# Nanobody changes against a bacterial DUF2442 domain

The surface covered by the nanobody in this study spans strands, loops and short helices of a bacterial DUF2442 domain-containing protein. It mixes aliphatic and aromatic side chains with several acidic ones.

Target sequence: MSTLAAKVMEPLVSATYAYFVNQILYVSLSDGREISVPINKIPWLHWLATATPAQRQNWSLEPNGFAIYWEDLDDGI

Starting nanobody: QVQLQESGGGLVQAGGSLRLSCTTSGLTSSLHKYSWFRQAPGEEREFVGAIKRSGGSTDYADSVKGRFTISRDNAKNTFYLQMNSLKTEDTAVYYCAARGRFFSLLNPEYAYWGQGTQVTVSS

Predicted structure:
């Protein structure tokens, strides 16, 4: 049986790009979706919500594609 | 796989001090960030402050800067919130939380939460 249930933990979707519009972070996913994250309304993201535009722009994708890292902030999602 | 438990809440007069503790247990070697949040009745949960496992990077909400301090005791698997110069506005249920290296919107199980402890500041 090679059903999707047997492979439920396999990472099929990863982040490919990110950008900000005001206080909303948009994340592009490898399956074509885009998610929006209102960083000013998520308490766990205070460090990003208070960052400068330059700090927000200095991001990179972790090698596995499941995290976005902000170098100047030494933190990620 | 990680459990958190707050202690130290209670009733305190305005201007007073209180120290909250959060004991972590289970697979604690995976934890990299330790945080305090609070929620007053009828309000959304509010970030209070955080400290990274390294101990060198702290972050605080503007409303508590200069009054609250987060610290860790790695040997006891415990982190603390020292609250000084308390105000009635600080009255809330306080929650400790911890997570791995990154907050993950695709894998939220990396964020672990305590059950909360009440802090009441009387005038």
């Amino acid at each position: 049986m090679s059903t999707l249930a047997a492979k439920v933990m396999e990472p099929l979707v990863s982040a490919t790009y990110a950008y900000f519009v005001n206080q909303i972070l948009y994340v592009s996913l490898s399956d074509g979706r885009e998610i929006s994250v209102p960083i000013n309304k998520i308490p766990w993201l205070h460090w990003l919500a208070t960052a400068t535009p330059a700090q927000r722009q200095n991001w990179s994708l972790e090698p596995n594609g499941f995290a976005i890292y902000w170098e100047d902030l030494d933190d990620g999602i | 796989q990680v459990q958190l438990q707050e202690s130290g809440g209670g009733l305190v007069q305005a201007g007073g001090s209180l120290r909250l503790s959060c004991t972590t247990s289970g697979l604690t070697s995976s934890l990299h960030k330790y945080s305090w949040f609070r929620q007053a009745p009828g309000e959304e949960r509010e970030f209070v402050g955080a400290i990274k496992r390294s101990g060198g990077s702290t972050d605080y909400a503007d409303s508590v800067k200069g009054r609250f301090t987060i610290s860790r005791d790695n040997a006891k698997n415990t982190f603390y919130l020292q609250m000084n110069s308390l105000k009635t506005e600080d009255t809330a249920v306080y929650y400790c939380a911890a997570r791995g290296r990154f907050f993950s919107l695709l894998n939220p199980e990396y964020a672990y939460w305590g059950q909360g402890t009440q802090v009441t500041v009387s005038s």

Residues are numbered sequentially along each chain, without an antibody numbering scheme. All structures and binding outcomes here come from computation, not measurement. Each design is built on and compared with the baseline, the best design so far. The starting nanobody has no reliably modelled position on the target.

## Design 1: L105->R

Problem: L105 in the binder's CDR3 has no known partners, since the baseline's placement is uncertain. How does arginine fare here?

Solution: It ranks worse and is dropped. The placement stays uncertain, so contacts cannot explain the result.

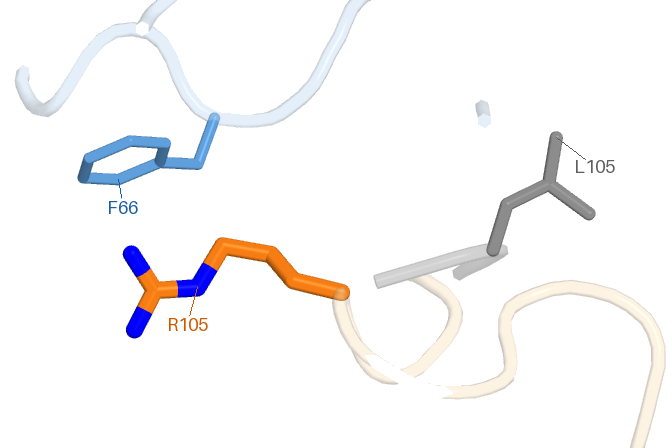
L105->R near target F66, with the old binder laid onto the new pose; close-ups show old side chains in gray, new ones in orange and target residues in blue. Dashes in these pictures mark polar contacts in a single prediction; the text goes by what most predictions agree on, which may be fewer bonds.

## Design 2: K33->P

Problem: The binder's K33, in CDR1, likewise has no contacts that can be assigned. What does proline do?

Solution: The design underperforms in silico, and K33 stays. Proline removes a charge and restricts the backbone, but without a dependable pose neither effect can be blamed.

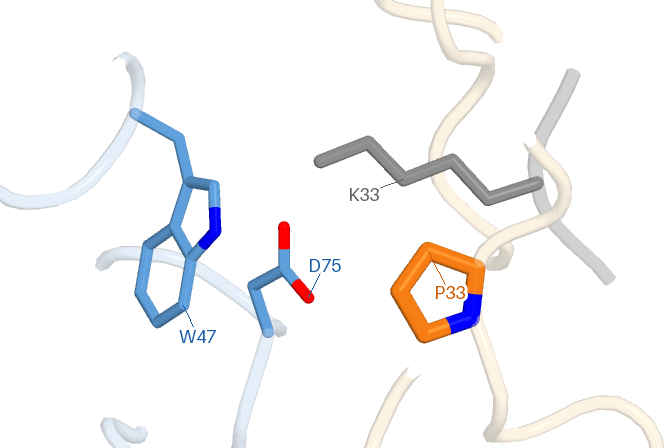
K33->P with target W47 and D75.

## Design 3: A98->G

Problem: The partners of A98, in the binder's CDR3, are also unknown. Does removing its methyl group matter?

Solution: Predicted binding is about the same, so the baseline stands. G98 makes no consistent contact with the target.

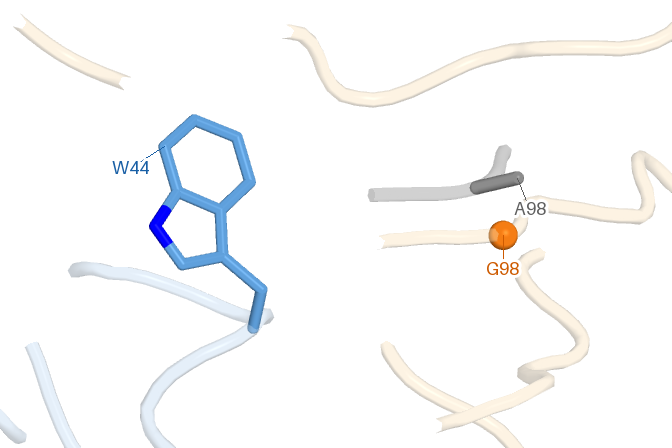
A98->G with target W44.

## Design 4: F103->Y

Problem: Binder F103 lies in CDR3 of the same uncertainly placed baseline. What follows from adding a hydroxyl to its ring?

Solution: The change is predicted to boost binding greatly and becomes the baseline. The nanobody now has a credible pose, with Y103 against target I42, W44 and L45. An aromatic ring suits this hydrophobic loop, though the contacts do not reveal why the hydroxyl helps.

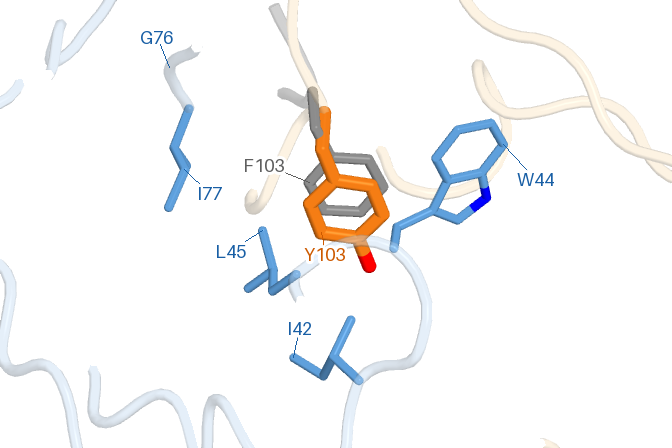
F103->Y with target I42, W44, L45, G76 and I77.

## Design 5: K52->R

Problem: In the binder's CDR2, K52 forms a salt bridge with target D74 and a hydrogen bond to its backbone. How does arginine compare?

Solution: It ranks far worse, and the pose becomes unreliable, so K52 is kept. Positive charge alone is evidently not enough; the broader guanidinium group may fit less well than lysine's compact tip.

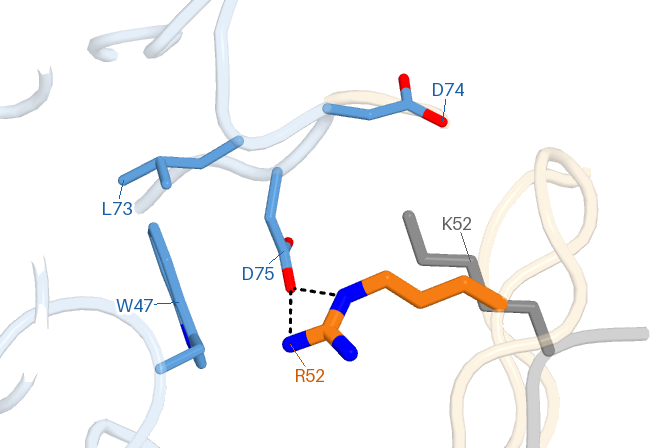
K52->R with target W47, L73, D74 and D75.

## Design 6: K52->R and D59->R

Problem: Binder K52 holds target D74, while D59, also in CDR2, only grazes target H46 and W47. What happens when both become arginine?

Solution: The pair is predicted to weaken binding and is discarded. R52 keeps both links to D74 and adds a salt bridge with target D75, while R59 hydrogen-bonds to the backbone of target L73. The loss is smaller than with K52->R alone, suggesting that R59 partly compensates.

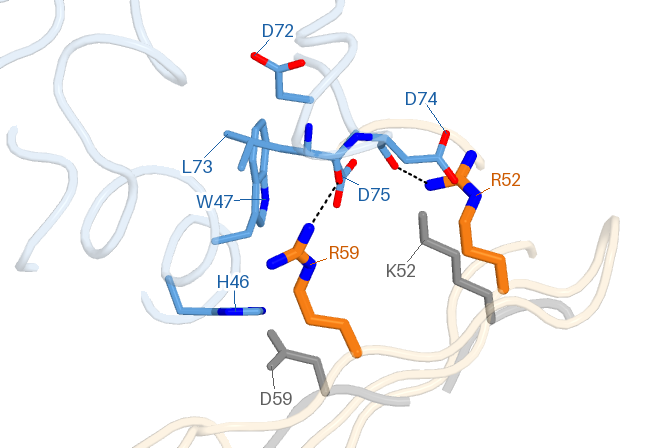
K52->R and D59->R with target H46, W47, D72, L73, D74 and D75.

## Design 7: K33->A

Problem: Binder K33 now rests against target W44 and forms a salt bridge with target D75. What is the effect of trimming it to alanine?

Solution: The change is predicted to destabilize the complex and is not kept. A33 has no lasting target contact. Binder K52 gains a hydrogen bond to the target's L73 backbone, and binder D59 touches and hydrogen-bonds to target H46, but these apparently cannot replace lysine's reach and charge.

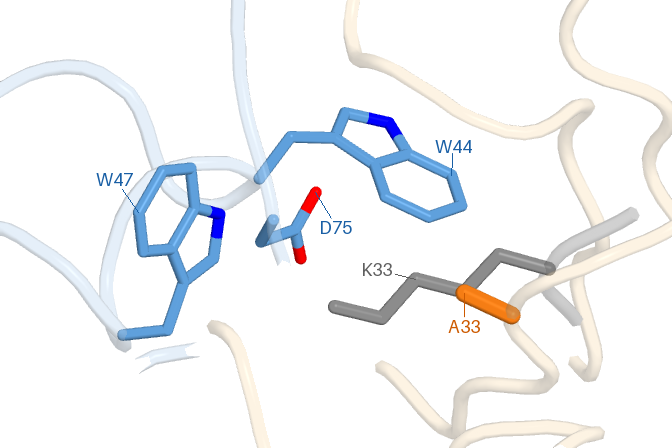
K33->A with target W44, W47 and D75.

## Design 8: K52->R and L105->I

Problem: Binder K52 pairs with target D74, and binder L105 lies against target I35, V37 and I77. How do two conservative changes fare together?

Solution: They underperform in silico, leaving the baseline as it is. R52 touches target D74 and D75, hydrogen-bonds to the L73 and D74 backbone, and moves its salt bridge to D75. I105 keeps target I35 and V37 but loses I77. R52 is the likelier liability, given its result alone.

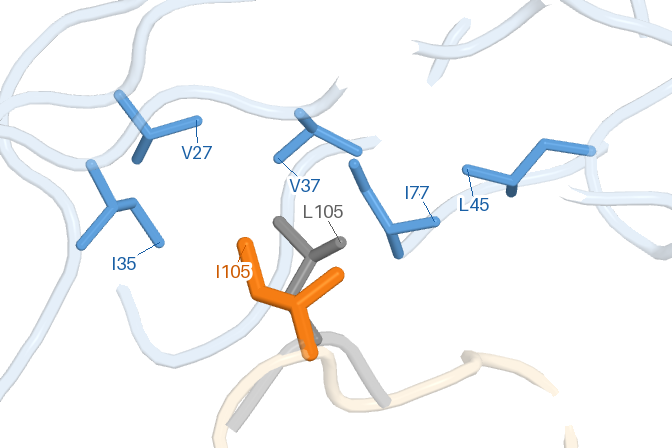
L105->I with target V27, I35, V37, L45 and I77.

## Design 9: F102->L and L105->T

Problem: In the binder's CDR3, F102 covers target A67, Y69, D75, G76 and I77, while L105 meets target I35, V37 and I77. What do leucine and threonine do in their places?

Solution: Predicted binding is sharply diminished, no trustworthy pose remains, and both changes are dropped. Shrinking two hydrophobic contacts and making one more polar probably costs too much packing, but their shares cannot be separated here.

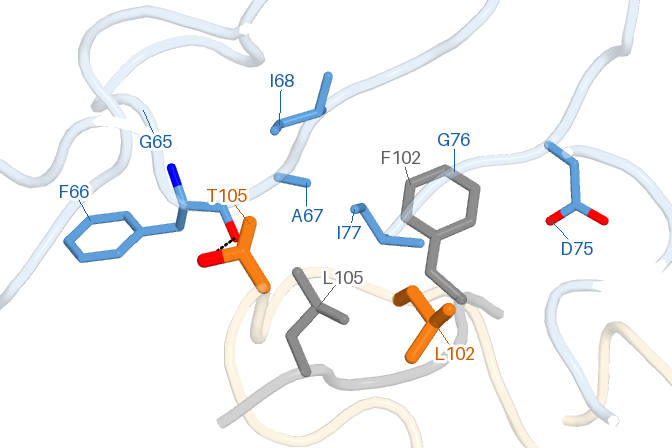
F102->L and L105->T with target G65, F66, A67, I68, D75, G76 and I77.

## Design 10: D59->R and L105->I

Problem: Binder D59 brushes target H46 and W47, and binder L105 contacts target I35, V37 and I77. How does this combination of changes rank?

Solution: It ranks better, and both changes enter the baseline. I105 keeps all three partners and adds target V27, while R59 lightly touches target L73. In the binder's framework, F37 gains contact with target H46, and W113 with target P43. Isoleucine may fit the hydrophobic strands more fully, and arginine may suit the acidic surroundings, but neither change is tested alone.

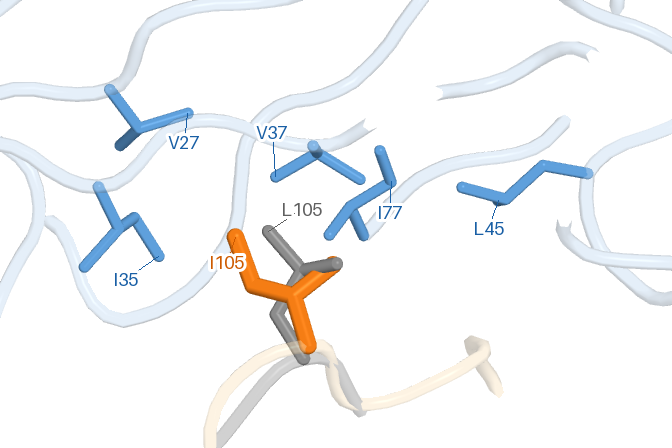
L105->I with target V27, I35, V37, L45 and I77.

## Design 11: A111->E

Problem: A111, in the binder's CDR3, sits against target W44. What does glutamate do there?

Solution: It is predicted to destabilize the complex severely, so A111 stays. E111 still touches W44 and even hydrogen-bonds to it. The cost of partly burying a carboxylate beside the tryptophan probably outweighs that bond.

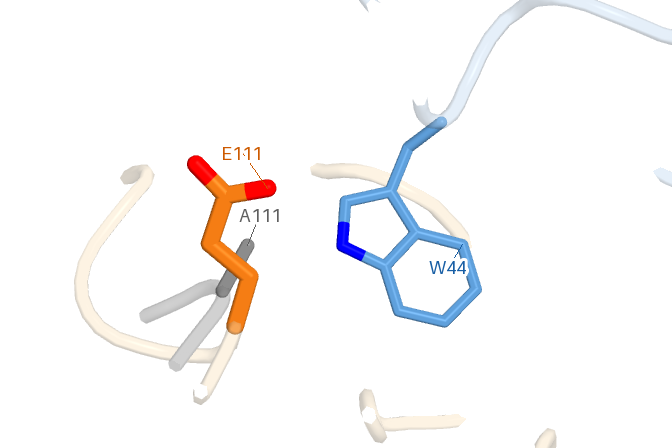
A111->E with target W44.

## Design 12: S35->D

Problem: S35, in the binder's CDR1, also touches target W44. How does aspartate compare with serine?

Solution: The design ranks far worse and is set aside. Its position on the target is no longer dependable. A likely reading is that the space around W44 suits a small neutral side chain better than an acid that needs water around it.

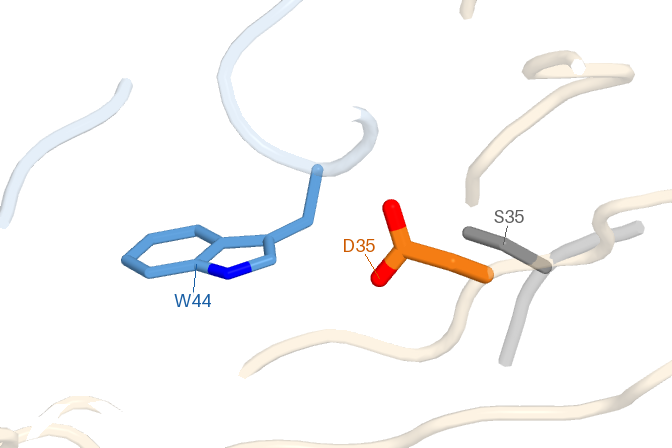
S35->D with target W44.

## Design 13: Y110->K

Problem: Y110, in the binder's CDR3, makes no persistent contact with the target. Does lysine here make a difference?

Solution: The design outperforms the baseline in silico and replaces it. K110 has no regular target contact either, and binder K33 stops touching target W44, so contacts do not explain the gain. An effect on loop shape or a long-range attraction to the acidic target is possible.

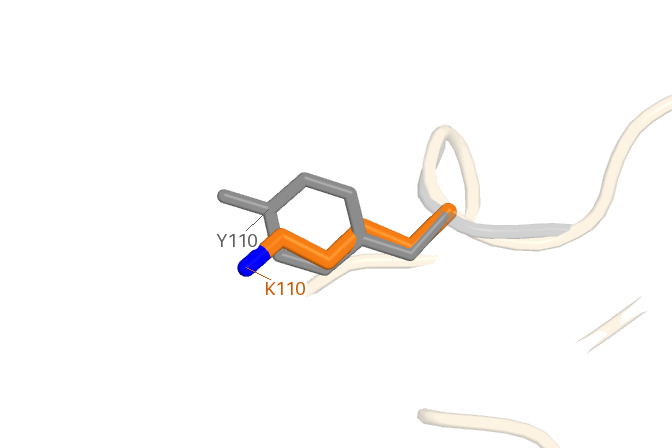
Y110->K, with no target residue close enough to be drawn.

## Design 14: F102->L

Problem: Binder F102 still spans target A67, Y69, D75, G76 and I77. What does leucine do as a single change?

Solution: It is predicted to diminish binding, and F102 is retained. L102 reaches target Y69, G76 and I77 but loses A67 and D75. Although binder K52 regains its hydrogen bond to the target's D74 backbone, this patch seems to need the breadth of a flat ring.

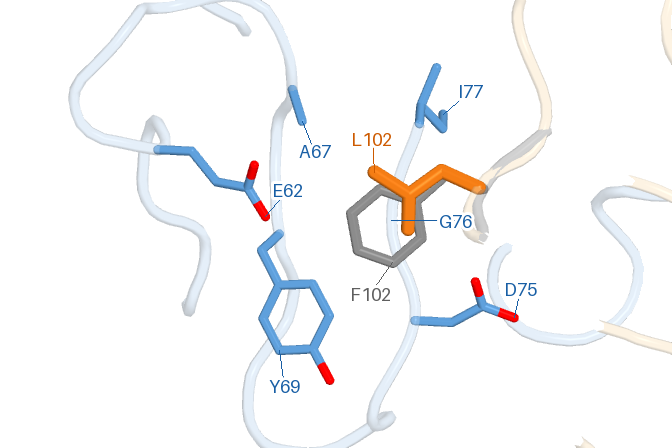
F102->L with target E62, A67, Y69, D75, G76 and I77.

## Design 15: K52->Y and A111->D

Problem: Binder K52 forms a salt bridge with target D74, and binder A111 touches target W44. What results from tyrosine and aspartate at these positions?

Solution: The pair underperforms badly in silico, cannot be placed with confidence, and is dropped. Losing the salt bridge or putting another acid beside W44 could each be responsible.

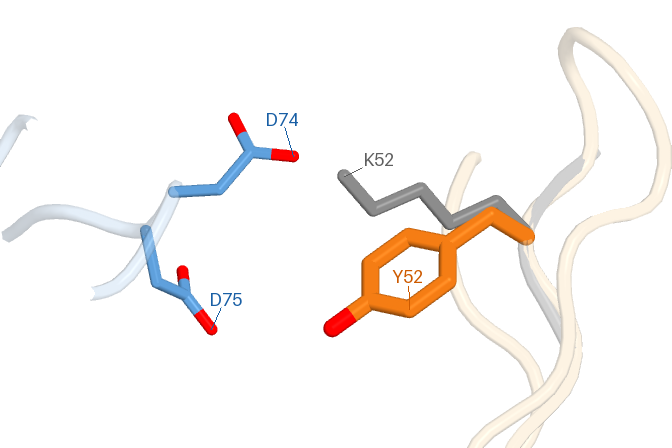
K52->Y with target D74 and D75, the variant laid onto the earlier design's pose.

## Design 16: K52->F

Problem: Binder K52 again starts out paired with target D74. How does phenylalanine fare on its own?

Solution: Predicted binding weakens greatly, so lysine remains. The pose shifts and F52 lies against target Y69, while binder F37 loses target W44 and binder I105 loses target V27. Together with the arginine results, this suggests that both lysine's charge and its shape help to position the nanobody.

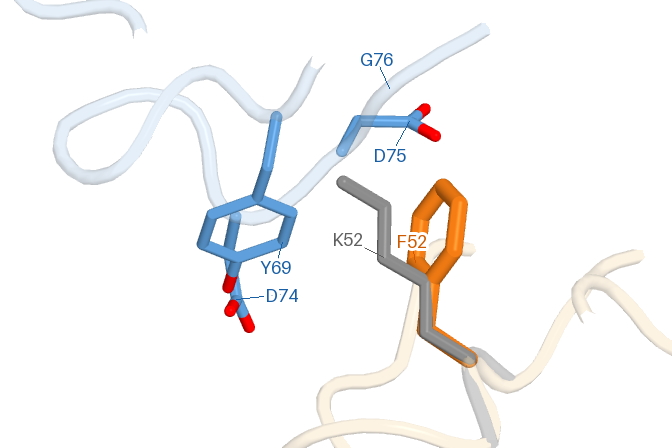
K52->F with target Y69, D74, D75 and G76, the old binder laid onto the new pose.

## Design 17: Y112->H

Problem: Y112, in the binder's CDR3, makes only glancing contact with target W44. What does histidine do?

Solution: The ranking is essentially unchanged, and the baseline is kept. H112 skims W44 as tyrosine does. Binder K52 gains a hydrogen bond to the target's D74 backbone, while binder F37 loses target H46. The position seems too peripheral for this change to matter.

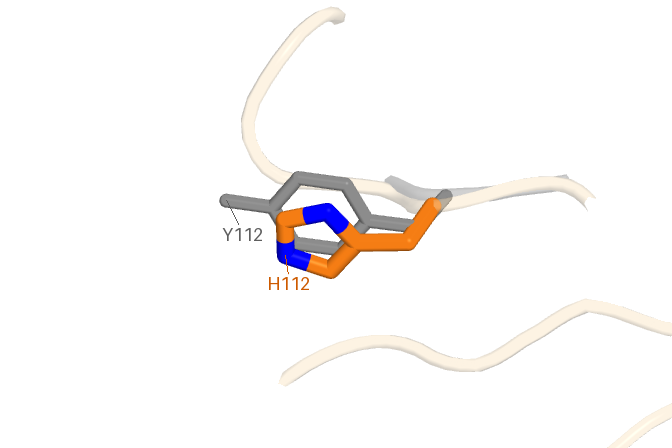
Y112->H, with no target residue close enough to be drawn.

## The best design

Design 13 is the best overall, carrying D59->R, F103->Y, L105->I and Y110->K. It ranks far better than the start, and its predicted interface is moderately confident.

Final sequence: QVQLQESGGGLVQAGGSLRLSCTTSGLTSSLHKYSWFRQAPGEEREFVGAIKRSGGSTRYADSVKGRFTISRDNAKNTFYLQMNSLKTEDTAVYYCAARGRFYSILNPEKAYWGQGTQVTVSS

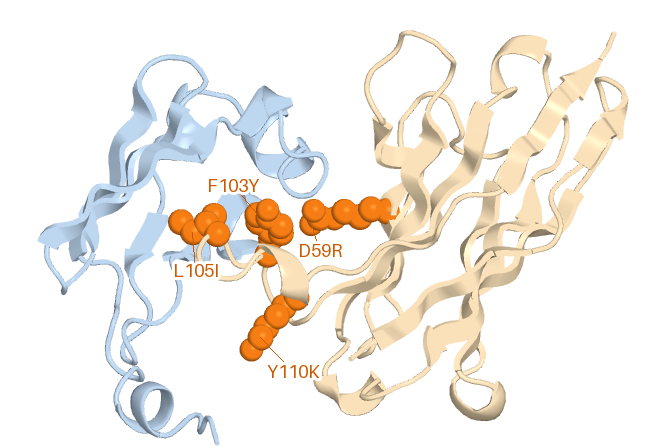
The whole final complex, with the target in pale blue, the binder in pale orange and side chains that differ from the start as orange spheres.

## What this target wants from a binder

The predictions favor a hydrophobic CDR3 core. Binder Y103 meets target I42, W44 and L45, and F102 covers the patch around target Y69 and I77. Binder I105 lies on target V27, I35, V37 and I77, with L106 against target L29.

Target W44 is the hub, surrounded also by binder S35, F37, A97, R99, A111 and W113. Small neutral residues are favored at binder positions 35 and 111. The framework's F37 and F47 cover target H46.

Positive side chains answer the target's acids: binder K33 and R99 pair with D75, K52 with D74, and R101 with E62. Binder R59 hydrogen-bonds to the target's L73 backbone in the final model, and K110 is favored without direct contact.

The predictions argue against acids beside target W44, a smaller side chain at binder position 102, losing binder K33, and replacing binder K52, even with arginine.